# Side-chain choices in a minibinder for a YCII-related domain-containing protein

The starting design is a 92-residue helical minibinder that sits against a mostly helical face of its target, a YCII-related domain-containing protein. All structures and binding effects described here are computed, not measured.

Starting design: RLEKYGLTKEEIYVAYFQFRAALANGGTFDLRDFDFFFANEEEKRAAMEKIRRFVVPLGEDRYRVTPEGEAFLLEVAAILFPFSYARYLARR

Target: MSTYCVEYVYDDRDDRRSEVRPEHREFLKGLLARDVLLASGPWVGPPSPEPAGGAAAGALLVLRGDSPEGVLAVLDQDPFRREGLVTERVVRRWDPVIGPWS

The predicted pose of the binder on its target:
Amino acid sequence: MSTYCVEYVYDDRDDRRSEVRPEHREFLKGLLARDVLLASGPWVGPPSPEPAGGAAAGALLVLRGDSPEGVLAVLDQDPFRREGLVTERVVRRWDPVIGPWS
Amino acid sequence: RLEKYGLTKEEIYVAYFQFRAALANGGTFDLRDFDFFFANEEEKRAAMEKIRRFVVPLGEDRYRVTPEGEAFLLEVAAILFPFSYARYLARR
Repeated sequence: MSTYCVEYVYDDRDDRRSEVRPEHREFLKGLLARDVLLASGPWVGPPSPEPAGGAAAGALLVLRGDSPEGVLAVLDQDPFRREGLVTERVVRRWDPVIGPWS
Repeated sequence: RLEKYGLTKEEIYVAYFQFRAALANGGTFDLRDFDFFFANEEEKRAAMEKIRRFVVPLGEDRYRVTPEGEAFLLEVAAILFPFSYARYLARR
């Protein structure tokens, strides 16, 4: 069991994402209750320094799992993913050496 | 309130996500895709027993959602997820 950071990249349908967000949040709360999810939240604003072409909306999710493939398989059930609102998912193993998840 | 089904709030959400997945997959879902919602096989089987009226087993942990299961999905959406409810109605 390891920790993984997952970056979501969203498409530009902000209104559709707002409609699905209650389902998305309840899905994530279910993962949190099972200690599968540690934290989740959208990016607020672009990265610094801001890339020349701008930055798409997105989110960071932190999950426990046995592999990147296993983590993505869980997140395949996320209503945002099932509605096609997530155009890219980047998964990276993360070691929370310092902090509440060490 | 959905208490008539004898399900906890957590059980309602789990069934909702399974049936939502089934709508996108020709009316069927694979219970193995939702193993992360259950602590063990006993809990998983107990959950499926509670919703047995909503599903028809197809073997190998696959299930077809019945018309009653689809009605359950719509009722949960109407109460808890009104934007999704409107879109589900538009698909009928």

From the binder's first helix, Y13 lies against target E26, F17 meets target E26, F27 and P79, and Y16 and R20 make polar contacts with target E23. On its second helix, F34, F36 and F37 cover a patch that includes target F27, L31, V74 and Q77. Binder F81, in a loop, rests on target P22, E23 and E26, while the fifth helix reaches target R16, E19 and E23.

Each mutant is compared with the parent sequence, meaning the best design up to that point.

## 1. What do F34M and S84R do together?

Predicted affinity decreases sharply. In the parent sequence, binder F34 touches target Q77 and binder S84 hydrogen-bonds to target E23. The mutant trades a ring for a flexible chain and a small side chain for a long, charged one. It cannot be placed reliably on the target, and neither substitution can be singled out.

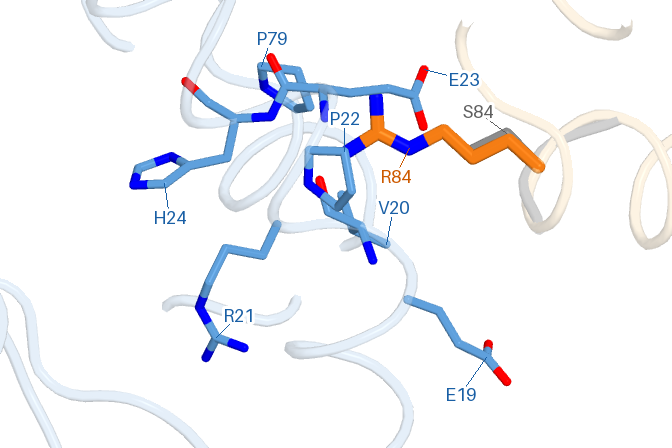
S84R laid onto the parent's pose near target E19, E23 and P79, with the old side chain gray, the new one orange and target residues blue. Dashes in these pictures mark polar contacts in a single prediction; a bond that most other predictions lack is treated as absent in the text.

## 2. How does F17L affect the interface?

The modelled interaction gets much weaker, and no dependable pose remains. Leucine is still hydrophobic, so the result suggests that spanning target E26, F27 and P79 takes the broad, flat ring of binder F17.

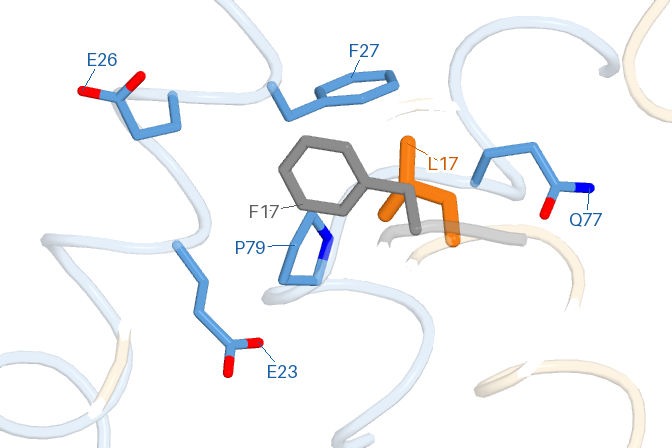
F17L beside target E26, F27 and P79.

## 3. What follows from D33T?

Computed binding goes down steeply, leaving the binder's placement uncertain. Binder D33, in the second helix, only grazes target Q77, so its contacts do not explain the loss.

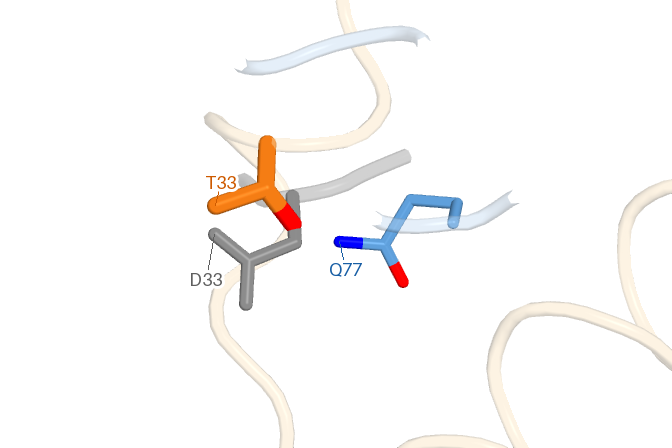
D33T next to target Q77.

## 4. What is the effect of A24D?

Predicted affinity increases greatly. Binder A24, in the first helix, hardly reaches target R82, whereas aspartate forms a salt bridge with it. This pairing of opposite charges probably accounts for the gain, although binder F37 also shifts its packing from target G30 to R34. The mutant becomes the parent sequence.

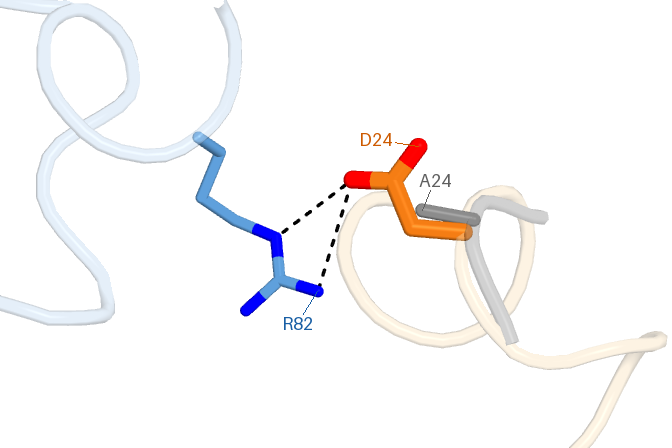
A24D alongside target R82.

## 5. How does the binder respond to R20A with R87D?

The modelled interface deteriorates severely, and the binder adopts a different pose. Binder R20 gives up salt bridges to target E23 and E83, and the alanine touches target Q77 instead. Binder R87 also pairs with target E83 in the parent sequence, but D87 finds no stable partner. Removing two positive charges and adding a negative one plausibly suits this acidic patch poorly.

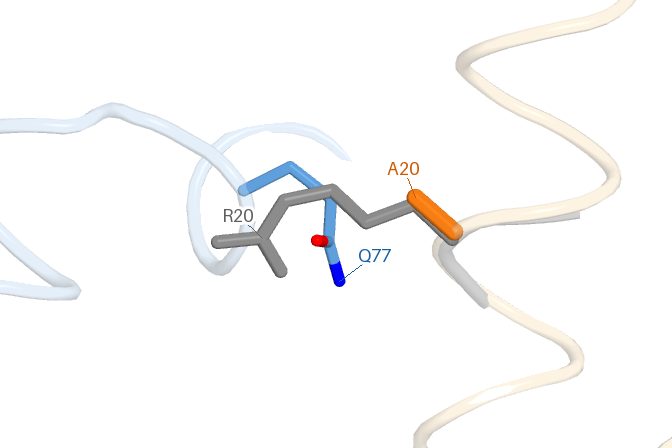
R20A near target Q77, with the parent binder laid onto the mutant's pose.

## 6. What happens with F36V and F81Y?

The predicted effect is strongly negative. Valine at binder position 36 keeps target L31 and V74 and picks up the target's own V36, but loses target F27 and Q77. Tyrosine at binder position 81 retains target P22 and E23 while losing E26. Either change in packing could contribute.

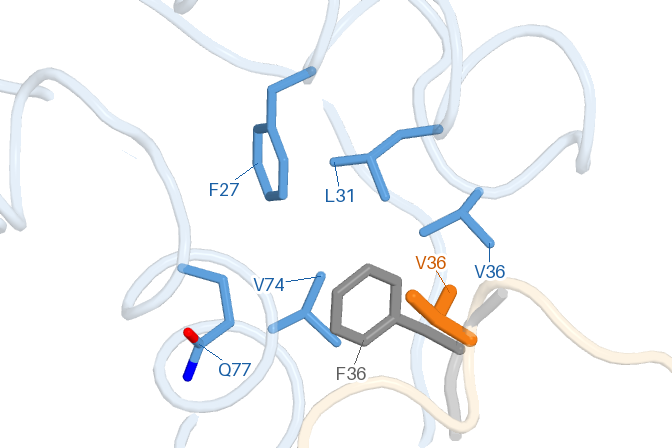
Binder F36V among target F27, L31, V36, V74 and Q77.

## 7. What comes of pairing F17N with F36I?

Computed binding goes far down, with no trustworthy arrangement of the complex. Both of the binder's original rings touch target F27. A polar asparagine and a smaller, branched isoleucine probably cover this hydrophobic area less well, though their effects cannot be separated.

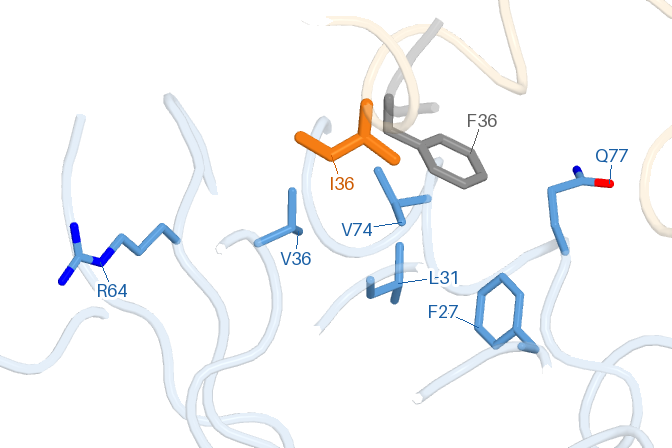
F36I with target F27, L31, V74 and Q77 around it.

## 8. How do R87Y and Y88K compare with the parent sequence?

Predicted affinity is essentially unchanged, and the substitutions are not kept. In the binder's fifth helix, Y87 still lies against target R16, shedding both the like-charge pairing with it and the salt bridge to target E83. Binder K88 loses the tyrosine's hydrogen bond to target E23, while binder S84 gains a backbone hydrogen bond with target R16. Gains and losses may cancel.

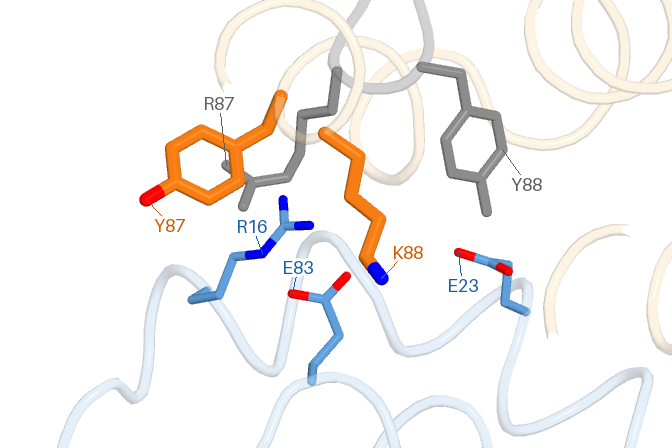
R87Y and Y88K near target R16, E23 and E83.

## 9. What do D24E and A71R bring?

The modelled interaction gets far weaker. Binder E24 keeps the salt bridge to target R82, but its longer chain brings negative charge close to target E83, and binder Y88 loses its hydrogen bond to target E23. Repulsion is a possible cause. Position 71, in the binder's fourth helix, has no lasting target contact in either form, though an indirect effect cannot be excluded.

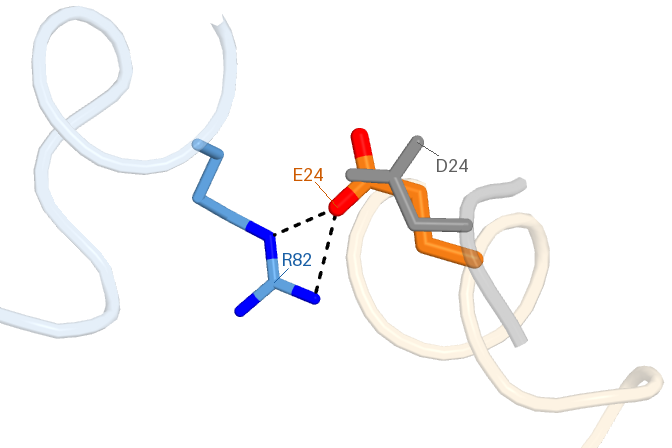
D24E beside target R82.

## 10. What does F81Y do on its own?

Predicted affinity decreases markedly. Adding just a hydroxyl again costs this binder loop residue its contact with target E26, suggesting that the site prefers a plain nonpolar ring. F81Y could therefore explain the result of mutant 6, leaving the separate effect of F36V unknown.

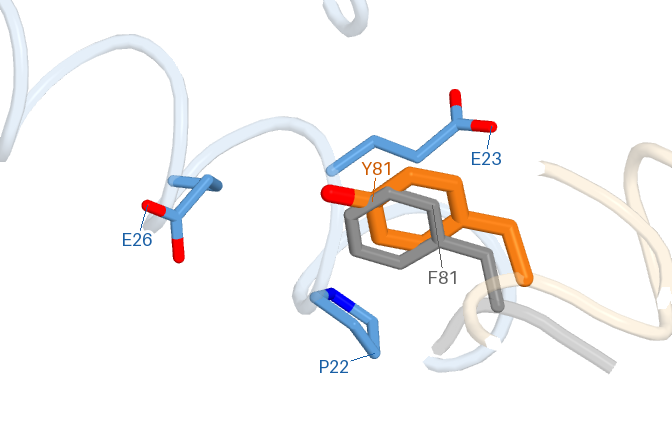
F81Y near target P22, E23 and E26.

## 11. Where do D24S and F36L lead?

The predicted effect is large and negative, and the complex has no well-defined pose. Serine lacks the charge that binder D24 offers target R82, and leucine has less surface than binder F36 to spread over target F27, L31, V74 and Q77. Both may matter.

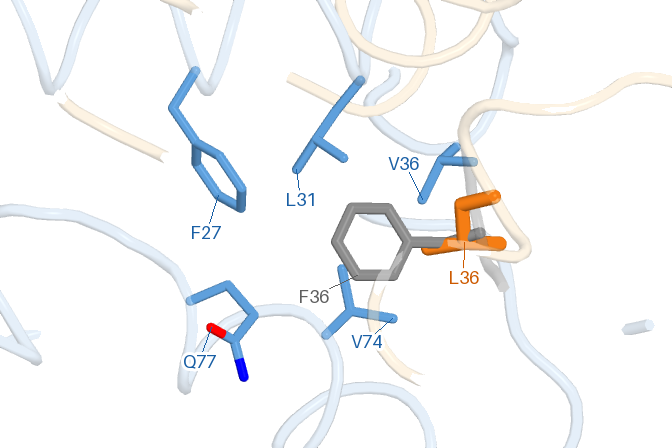
F36L laid onto the parent's pose, with target F27, L31, V74 and Q77.

## 12. What happens when S84R comes with Y88L?

The modelled interface improves, and both substitutions enter the parent sequence. Binder S84 and Y88 each give up a hydrogen bond to target E23. In their place, R84 forms salt bridges with target E23 and E83, while L88 makes no consistent contact. Binder E43 also pairs with target R34.

The added charge pairs may help, but neither substitution is tested alone. S84R also appears in mutant 1, so the outcome evidently depends on the accompanying residues.

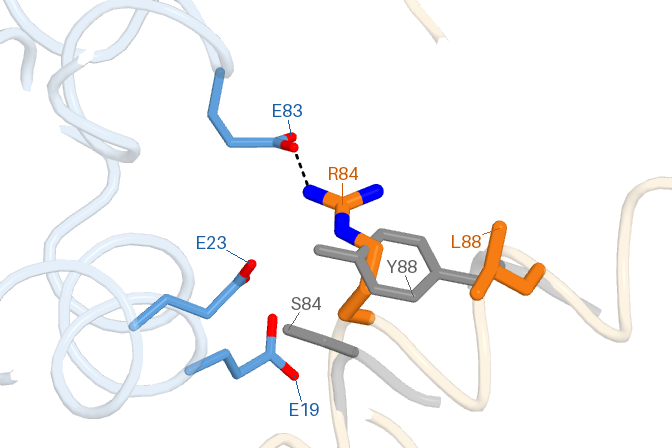
S84R and Y88L with target E19, E23 and E83.

## 13. How do Y13L and R84A play out?

Computed binding goes up, making this mutant the parent sequence. Binder L13 stays against target E26 without the tyrosine's hydrogen bond. Binder A84 still touches target E23 but forms neither of the arginine's salt bridges, and binder R87 regains its packing against target R16.

The contacts do not readily explain the gain, which cannot be assigned to either substitution. The salt bridges from binder position 84 do appear dispensable here.

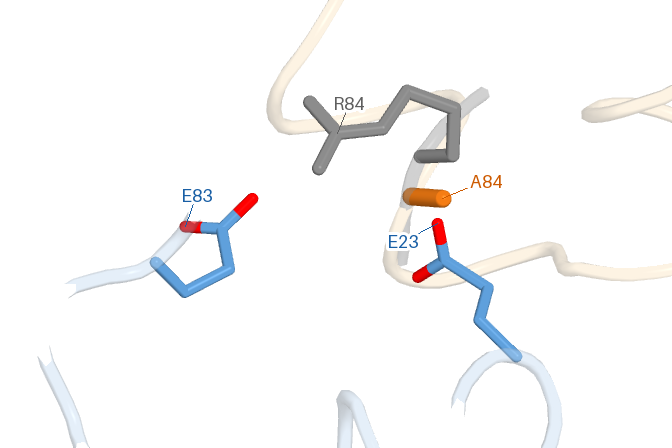
R84A next to target E23 and E83.

## 14. What results from D24T with A39W?

The modelled interaction gets much weaker, and the binder shifts on the target. Binder T24 loses the salt bridge to target R82, a likely contributor given mutant 4. In a binder loop, A39 only brushes target R34, and the much larger tryptophan finds no persistent contact.

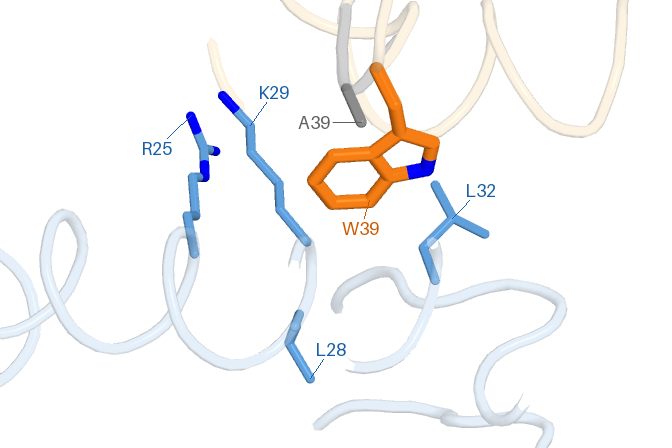
A39W with target R25, L28, K29 and L32, the parent binder laid onto the mutant's pose.

## 15. What is the effect of D24E and F36E?

Predicted affinity decreases steeply, and no reliable binding mode emerges. F36E puts a charge where the binder meets hydrophobic target F27, L31 and V74, which is usually costly. D24E lengthens the partner of target R82, as in mutant 9, and may add to the loss.

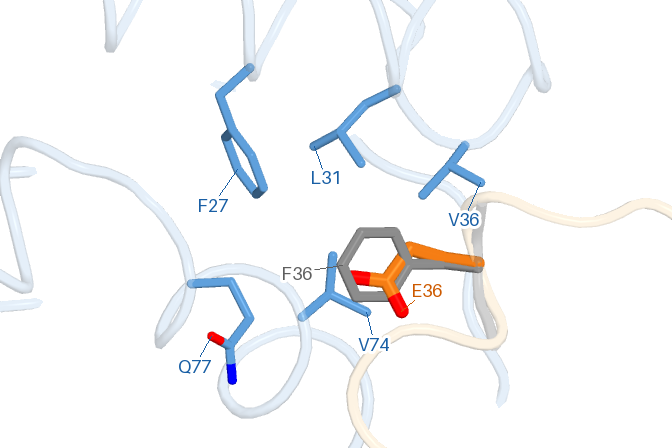
F36E laid onto the parent's pose among target F27, L31, V74 and Q77.

## 16. How does the design fare with A39V and F81N?

The modelled interface deteriorates greatly, with the binder's position left unresolved. Binder A39 has only a glancing contact with target R34, whereas binder F81 covers target P22, E23 and E26. Replacing that ring with a small polar amide is the likelier cause, though it is not isolated.

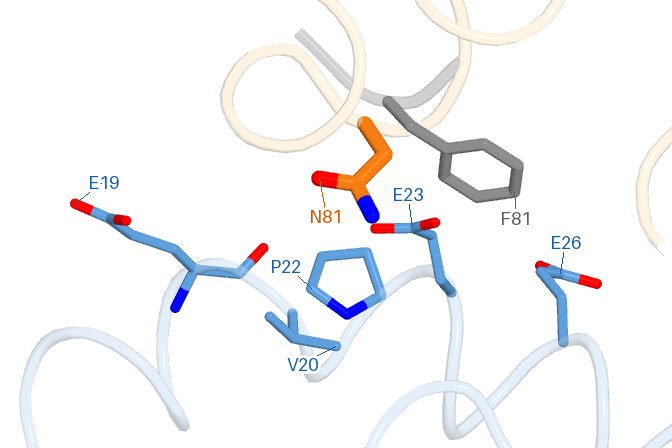
F81N laid onto the parent's pose near target P22, E23 and E26.

## What this target wants from a binder

Mutant 13 is the best design overall, with predicted affinity far above that of the starting design. Its net substitutions are Y13L, A24D, S84A and Y88L.

Final design: RLEKYGLTKEEILVAYFQFRAALDNGGTFDLRDFDFFFANEEEKRAAMEKIRRFVVPLGEDRYRVTPEGEAFLLEVAAILFPFAYARLLARR

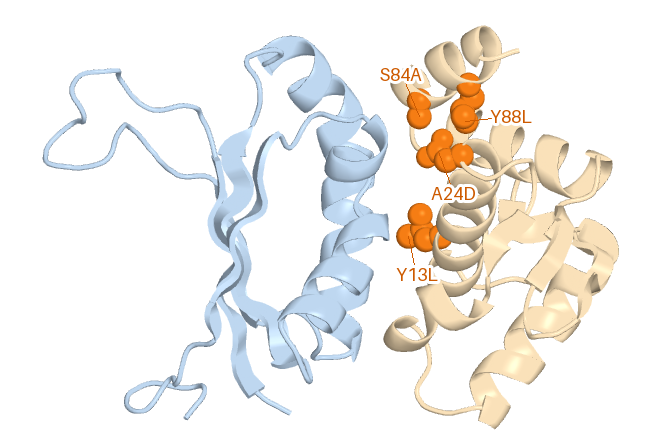
The whole final complex, with the target pale blue, the binder pale orange and side chains that differ from the start as orange spheres.

The predictions favor phenylalanine at binder positions 17, 36 and 81: the first two around target F27, and the third across target P22, E23 and E26. Single substitutions support this at 17 and 81, where even conservative changes are costly. The case for F36 is less direct, since it only changes alongside another residue.

Around these rings, the predictions favor matched charges. Aspartate at binder position 24, facing target R82, gives the clearest computed gain, and binder R20 and R87 both pair with target E83. The fifth helix appears more tolerant: alanine serves at 84, leucine at 88, and tyrosine at 87 is neutral when paired with lysine at 88. Leucine also suffices at binder position 13.

The predictions argue against shrinking the three rings or making them polar, against replacing D24, and against making the binder more negative opposite target E23 and E83. They also favor keeping binder D33, which matters more than its slight contact would suggest.